Side-chain swaps in a minibinder against a Chloroflexota cytochrome c domain

The target is a cytochrome c domain-containing protein from Chloroflexota.

Target sequence: MINGTEVPPVADLIPENISEGEQLYMEYCASCHGINLEGALNWKIPLEDGTLPPPPQDNSGHTWHHSDAILQRIVLEGGAKLYGGTMPAFDDQLTQEQAAMILDYFKSQWGKDEREYQWWITVTENK

Starting binder: QKFDAKKLLRILSRLDRFVKKQGIDEKDKEVVRAYERIRALRYVKNRKTLRAHVRYNIKTARYLLRTSKVNRKVLRAMLRAAKEIERSL

Folding the sequences together gives this model.
Amino acid sequence: MINGTEVPPVADLIPENISEGEQLYMEYCASCHGINLEGALNWKIPLEDGTLPPPPQDNSGHTWHHSDAILQRIVLEGGAKLYGGTMPAFDDQLTQEQAAMILDYFKSQWGKDEREYQWWITVTENK
Amino acid sequence: QKFDAKKLLRILSRLDRFVKKQGIDEKDKEVVRAYERIRALRYVKNRKTLRAHVRYNIKTARYLLRTSKVNRKVLRAMLRAAKEIERSL
Repeated sequence: MINGTEVPPVADLIPENISEGEQLYMEYCASCHGINLEGALNWKIPLEDGTLPPPPQDNSGHTWHHSDAILQRIVLEGGAKLYGGTMPAFDDQLTQEQAAMILDYFKSQWGKDEREYQWWITVTENK
Repeated sequence: QKFDAKKLLRILSRLDRFVKKQGIDEKDKEVVRAYERIRALRYVKNRKTLRAHVRYNIKTARYLLRTSKVNRKVLRAMLRAAKEIERSL
């Protein structure tokens, strides 16, 4: 039971996928989102051109508010098509499986409550 | 897509030596975080990603130069390093 709803148990994270996800994060994400997933300091405040700085990817951000499907789409398609942002698309360099490994790395860094909430969103969307 | 990784590392090493000599005021946390992010460019393995990330680092350094009063020499060195990387792509 998560958030008052009976859902499948939260899937275990596979250590090899977490390790690969971390390497992919360092290669594709860390120079903007921080080596420690911390994002920009004032990430909620738009820059002078109206764009938002990179958000944190740990508990302190809002990444865990979205389903796996949405997060994979953001990684692969970037921000421009989904929310008009400046994050580049990576679909010509990353597979869906590699994007999922990056998400597994994020999930490994979240607390239990954040992990369970994001799991609940993922398994209940479109129901 | 490949790029000259040895040149990237040489540029970042020169920046690191400058920052070590100059010192960074660590109370200016935005500059500290920006410095850590430009150093993370060492992990990038492809040219398209490097170009996108270095452009963001140039934008960040320019923004911080408008607001920071204490780390201006460090910020100018970061901006120079990022532009040198961009020119090498």

Every structure and binding outcome here is a computational prediction rather than an experimental measurement.

1. The swap N57H replaces an asparagine in binder helix 3 that hydrogen-bonds to target Ser31. With N57H in place, the modelled binder appears to outbind the starting design by a wide margin. His57 keeps that bond and adds one to the Ser31 backbone, while binder Arg37 shifts from Ser31 toward target Cys32, Gly34 and Ala40. The longer histidine, with its polar ring, probably grips the serine more fully. This variant becomes the best design so far.

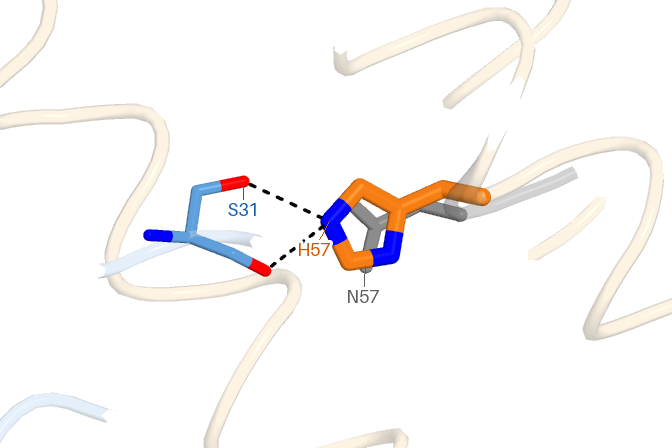
N57H beside target Ser31, with the old side chain gray, the new one orange and target residues blue. These views use one predicted model apiece and draw its polar contacts as dashes; the text goes by what most predictions agree on, which may be fewer bonds.

2. This variant combines E30T, R37N and T49Y. In binder helix 2, Glu30 touches target Leu41 and hydrogen-bonds to Asn42, and binder Arg37 bonds to the target's Cys32 backbone. In helix 3, Thr49 meets target Tyr28, Phe90 and Gln93. There is reason to expect that these swaps make binding much weaker. Tyr49 gains bonds to target Ala89 and Asp92, but those to Gln93, Asn42 and Cys32 disappear. Shorter reach in helix 2 or added bulk at 49 could be responsible.

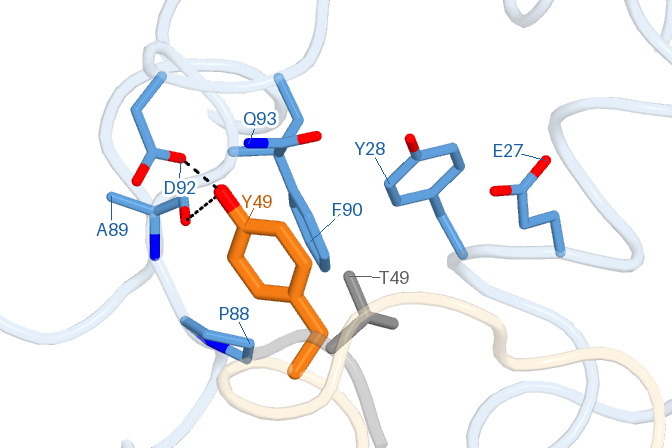
T49Y among target Tyr28, Ala89, Phe90, Asp92 and Gln93.

3. A40S changes a helix 2 alanine nestled against target Ala30, Ser31 and Ile35, while R66G removes a helix 3 arginine paired with target Glu48. If both are applied, binding is predicted to go down sharply. Ser40 loses touch with target Ala30, and Gly66 makes no lasting contact. The missing salt bridge, a hydroxyl in a snug site and glycine's tendency to loosen helices are all plausible costs.

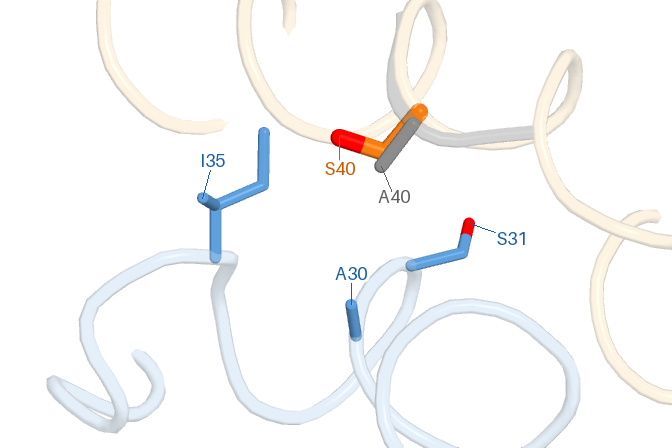
A40S beside target Ala30, Ser31 and Ile35.

4. V44T alters a binder loop valine that only grazes target Glu27. By prediction, V44T likely makes a looser binder than the best design so far. Threonine, similar in shape but polar, also just grazes Glu27, while binder His53 loses contact with target Cys29. The local contacts do not explain the decline.

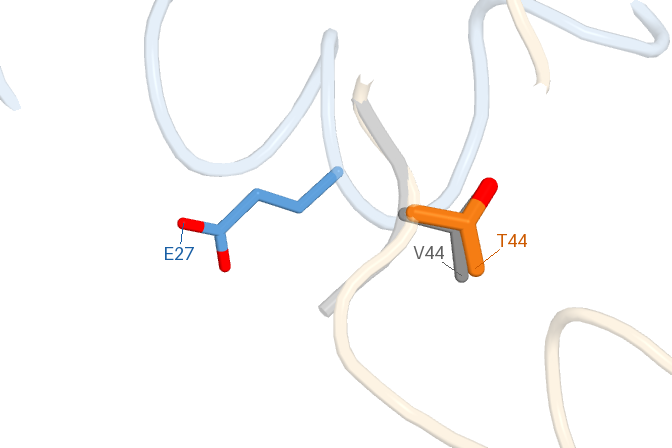
V44T near target Glu27.

5. A40Q puts glutamine where the binder's alanine meets target Ala30, Ser31 and Ile35. Per the model, binding after A40Q moves steeply downward. The binder can no longer be placed reliably, so no new contacts can be read. The site probably has room for little more than a methyl group.

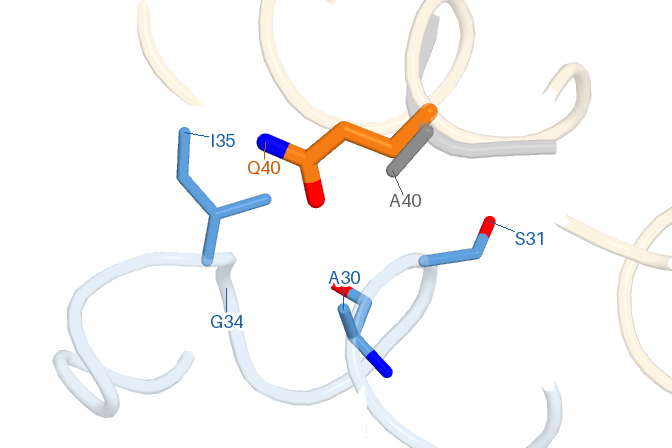
A40Q with target Ala30, Ser31, Gly34 and Ile35.

6. K29Y, Y43R and Y63F come together. In binder helix 2, Lys29 brushes target Leu41, and Tyr43 rests on target Met26 and Ile35; in helix 3, Tyr63 lies against target Leu47 and Glu48. With these swaps in place, the modelled binder appears to fall far short of the best design so far. No dependable complex emerges. A charged arginine may suit the greasy Met26 and Ile35 poorly, though its effect is not isolated.

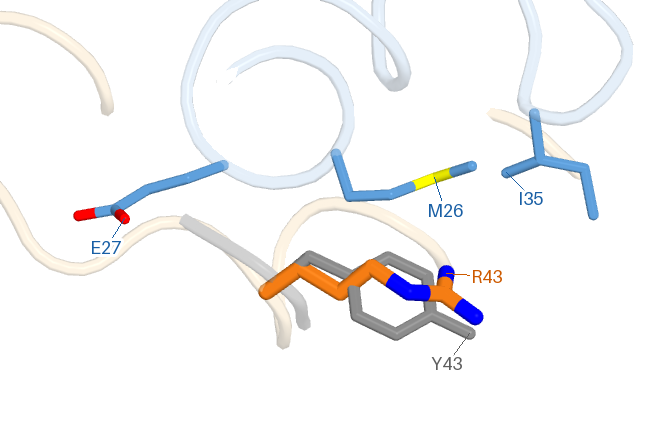
Y43R near target Met26, Glu27 and Ile35.

7. E30Y replaces the binder glutamate that touches target Leu41 and hydrogen-bonds to Asn42. There is reason to expect that E30Y makes binding weaker. Tyrosine leans on both target residues but loses the bond, and binder Arg37 no longer rests against target Cys32. Extra surface seems a poor substitute for a well-placed polar group.

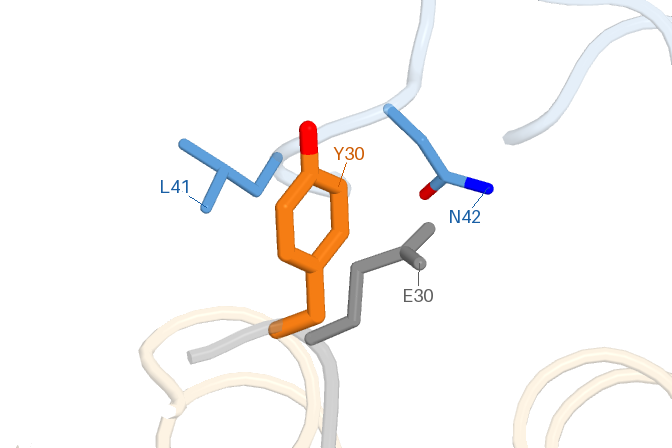
E30Y beside target Leu41 and Asn42.

8. L41F changes the helix 2 leucine that lies against target Ser31. If L41F is applied, computed binding drops greatly. The model finds no convincing bound arrangement. A rigid aromatic ring may be too bulky where several binder side chains already surround Ser31.

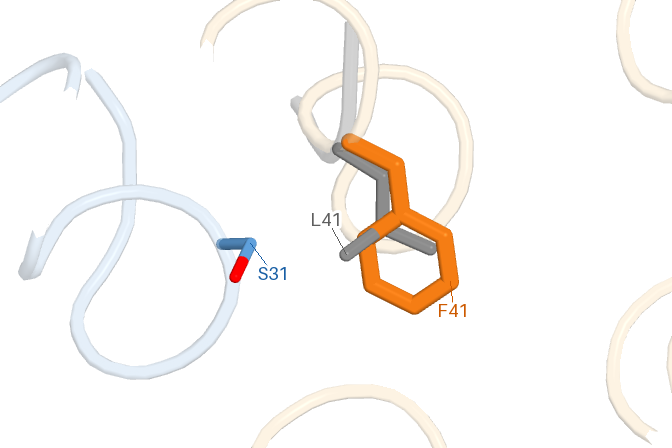
L41F beside target Ser31.

9. H53F and Y63R both fall in helix 3. Binder His53 bonds to the target's Tyr28 backbone and touches Cys29, Ser31 and Cys32; binder Tyr63 meets target Leu47 and Glu48. In the model, the pair likely makes the binder neither tighter nor looser. Phe53 gives up the bond but reaches target Phe90, while Arg63 keeps only target Leu47. New aromatic packing may offset the losses. Neither swap is kept.

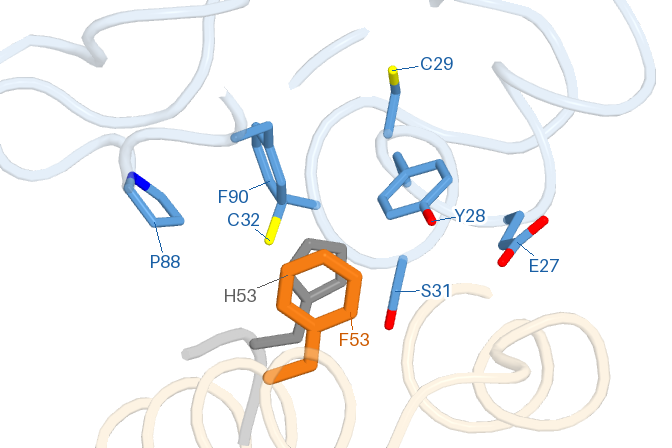
H53F among target Tyr28, Cys29, Ser31, Cys32 and Phe90.

10. A40M, A52V and H53F change the binder alanine beside target Ile35, the helix 3 alanine on target Pro88 and the histidine bonded to target Tyr28. Per the model, binding moves far downward. The binder has no trustworthy placement. Since Phe53 is tolerated in variant 9, crowding at either alanine site is the likelier cause.

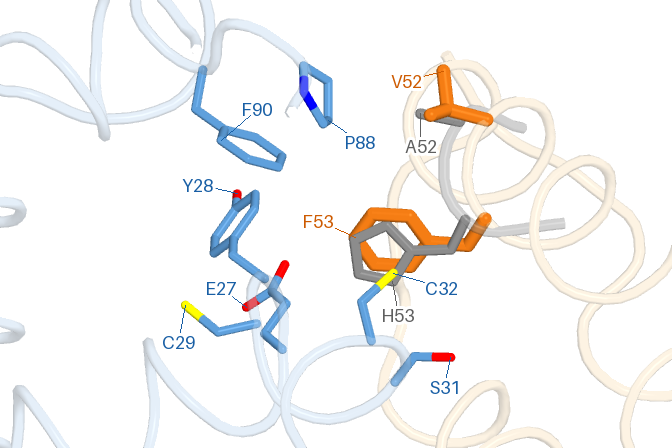
H53F and A52V near target Tyr28, Ser31, Cys32, Pro88 and Phe90.

11. L41H and Y43K replace the binder leucine on target Ser31 and the tyrosine on target Met26 and Ile35. With both in place, the binder is predicted to underperform the best design so far by a large margin. Its position on the target becomes uncertain. Both swaps make packing residues more polar, which may undermine the seating of helix 2.

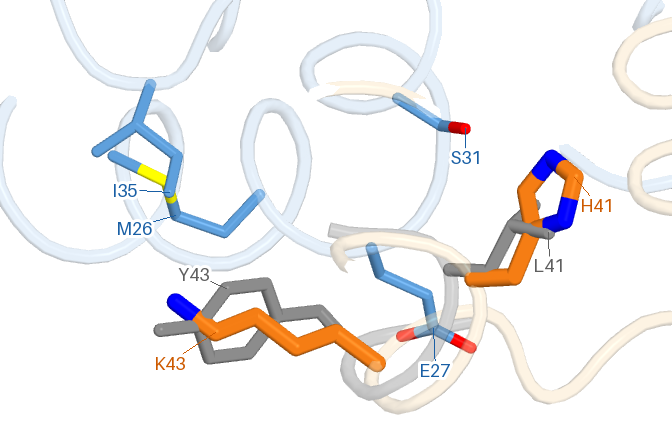
Y43K and L41H with target Met26, Glu27, Ser31 and Ile35.

12. K29Y, T49Q and A52T alter the binder lysine near target Leu41, the threonine against target Tyr28, Phe90 and Gln93, and the alanine on target Pro88. There is reason to expect much weaker binding from these swaps. The new residues keep their partners, but binder Asn46, Lys48 and His53 lose packing against target Gln93, Asp92 and Tyr28, respectively. Larger side chains at 49 and 52 may prop their neighbours away.

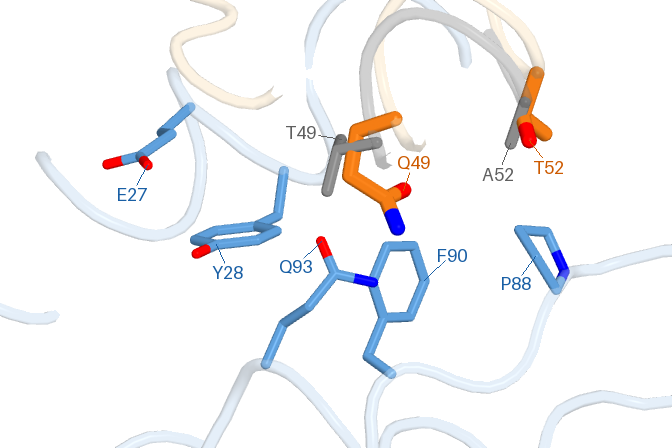
T49Q and A52T beside target Tyr28, Pro88, Phe90 and Gln93.

13. This variant carries E36P, K45E and K59Q. Binder Glu36 sits near the like-charged target Glu38, binder Lys45 touches target Glu27, and binder Lys59 forms a salt bridge with target Asp49. If these swaps are applied, predicted binding goes down steeply. No reliable complex is found. Proline may distort helix 2, Glu45 may repel target Glu27, and neutral Gln59 cannot form a salt bridge; these costs cannot be separated.

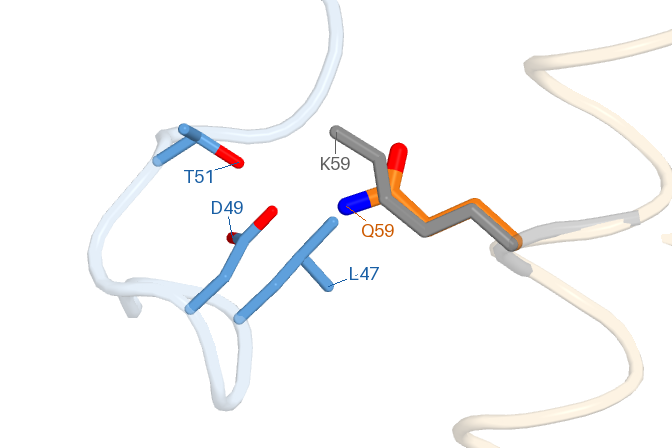
K59Q, laid onto the earlier design's pose, near target Leu47, Asp49 and Thr51.

14. R37Q and N46E replace the binder arginine bonded to the target's Cys32 backbone and the loop asparagine bonded to target Gln93. By prediction, the pair likely makes a tighter binder. Gln37 hydrogen-bonds to target Glu38 and the Gly39 backbone, Glu46 settles against target Tyr28, and binder Glu36 is no longer close to target Glu38. Glutamine's amide may fit this target loop better, although either swap could supply the gain. Both join N57H in the best design so far.

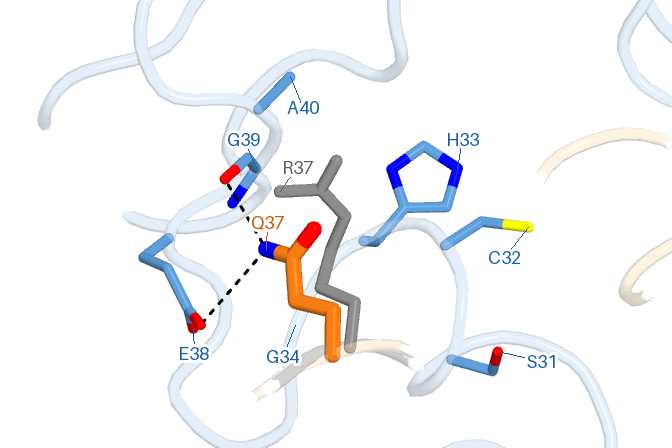
R37Q among target Cys32, Gly34, Glu38 and Gly39.

15. A40Q, K48A and T49M change the binder alanine beside target Ile35, the helix 3 lysine paired with target Asp92 and the threonine bonded to target Gln93. Per the model, binding moves sharply downward. The bound arrangement is unresolved, as with A40Q alone. That swap may be explanation enough, so little can be learned about the other two.

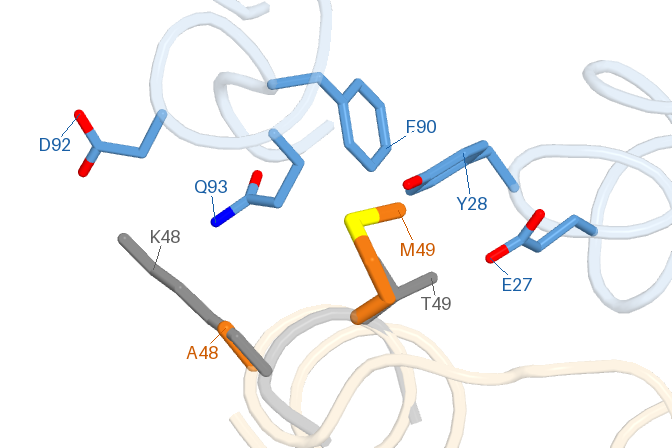
T49M and K48A near target Tyr28, Phe90, Asp92 and Gln93.

16. K59R replaces the helix 3 lysine that lies on target Leu47 and pairs with Asp49. With K59R in place, the modelled binder appears to roughly match the best design so far. Arginine leaves both partners to touch and hydrogen-bond to target Thr86, apparently an even trade. Conserving charge need not conserve contacts. Lysine stays.

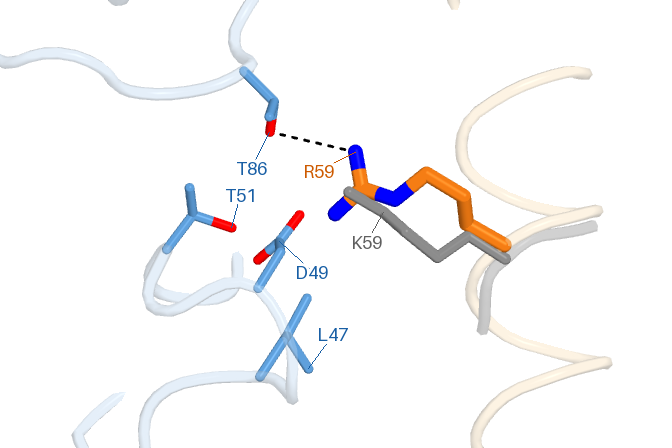
K59R with target Leu47, Asp49, Thr51 and Thr86.

17. H53T replaces the binder histidine that spans target Tyr28, Cys29, Ser31 and Cys32. There is reason to expect that H53T makes binding weaker. Threonine keeps only Ser31 and Cys32, and binder His57 loses a bond to target Ser31. The short, branched side chain probably cannot reach far enough to bond with or cover Tyr28.

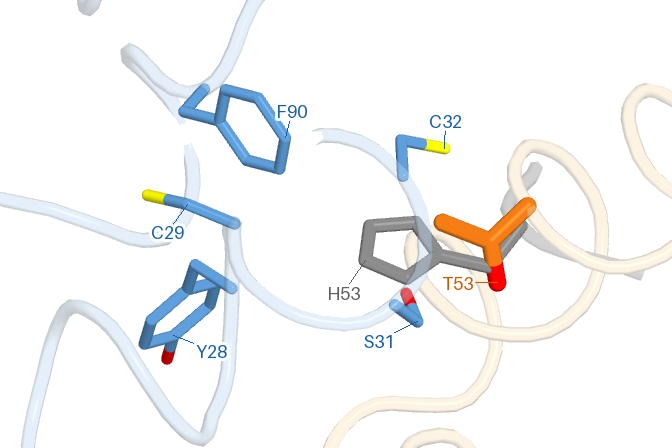
H53T among target Tyr28, Cys29, Ser31 and Cys32.

18. Q1S, V44T and H53Q change the binder's first residue, which has no lasting target contact, the valine grazing target Glu27 and the histidine bonded to the target's Tyr28 backbone. If these swaps are applied, binding is predicted to go up. Gln53 preserves that bond and still touches target Ser31 and Cys32, while the backbone of binder Gln37 gains a bond to Ser31. Ser1 and Thr44 add no contacts, and V44T alone is unfavorable in variant 4, so the flexible Gln53 is a plausible but unproven source of the gain. All three swaps are carried forward.

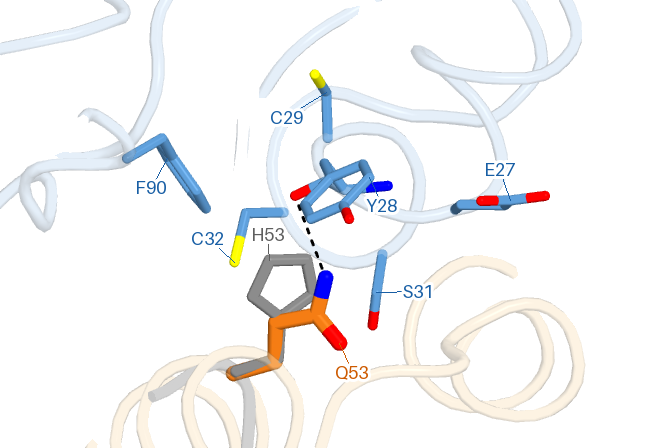
H53Q among target Tyr28, Cys29, Ser31 and Cys32.

19. I38R and R66I replace a helix 2 isoleucine that skims target Ser31 and the helix 3 arginine paired with target Glu48. In the model, the pair likely makes a far looser binder than the best design so far. No credible docked structure results. Isoleucine cannot keep the salt bridge, and a charge at 38 may disturb the binder's own packing.

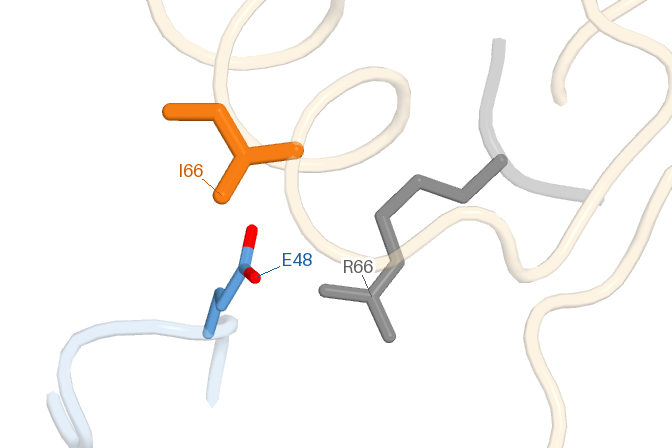
R66I, laid onto the earlier design's pose, beside target Glu48.

The best design overall is variant 18, which carries Q1S, R37Q, V44T, N46E, H53Q and N57H. Its interface is modelled with confidence, and it is predicted to bind far better than the starting design.

Final binder: SKFDAKKLLRILSRLDRFVKKQGIDEKDKEVVRAYEQIRALRYTKERKTLRAQVRYHIKTARYLLRTSKVNRKVLRAMLRAAKEIERSL

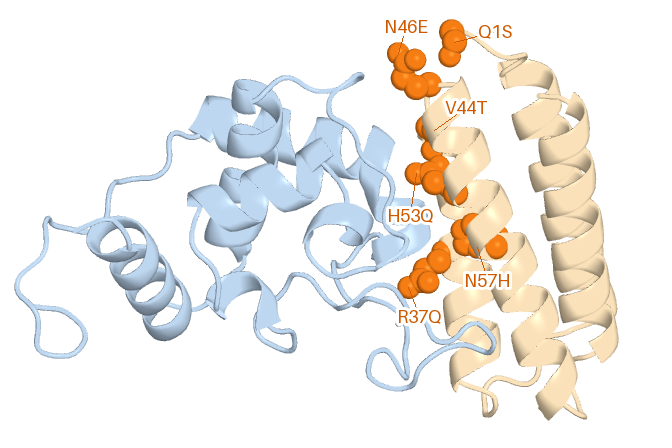
The whole final complex, with the target pale blue, the binder pale orange and side chains that differ from the start as orange spheres.

The predictions favor a binder that surrounds target Ser31 and the nearby backbone with hydrogen-bonding side chains of suitable length. Histidine at binder position 57 has the clearest support, while glutamines at 37 and 53 are favored as parts of combined swaps. Position 53 seems to need reach: histidine, phenylalanine and glutamine are accommodated, whereas threonine falls short.

Around this center, the predictions favor keeping binder Ala40 small, Leu41 aliphatic and Glu30 able to bond with target Asn42. Less directly, they support compact residues at binder positions 49 and 52, tyrosine at 43 against target Met26, and positive charges at 48, 59 and 66 facing target Asp92, Asp49 and Glu48. They argue against extra bulk at the close-fitting positions 40 and 41 and, on the evidence of combined swaps only, against placing a charge at 43 or removing the arginine at 66.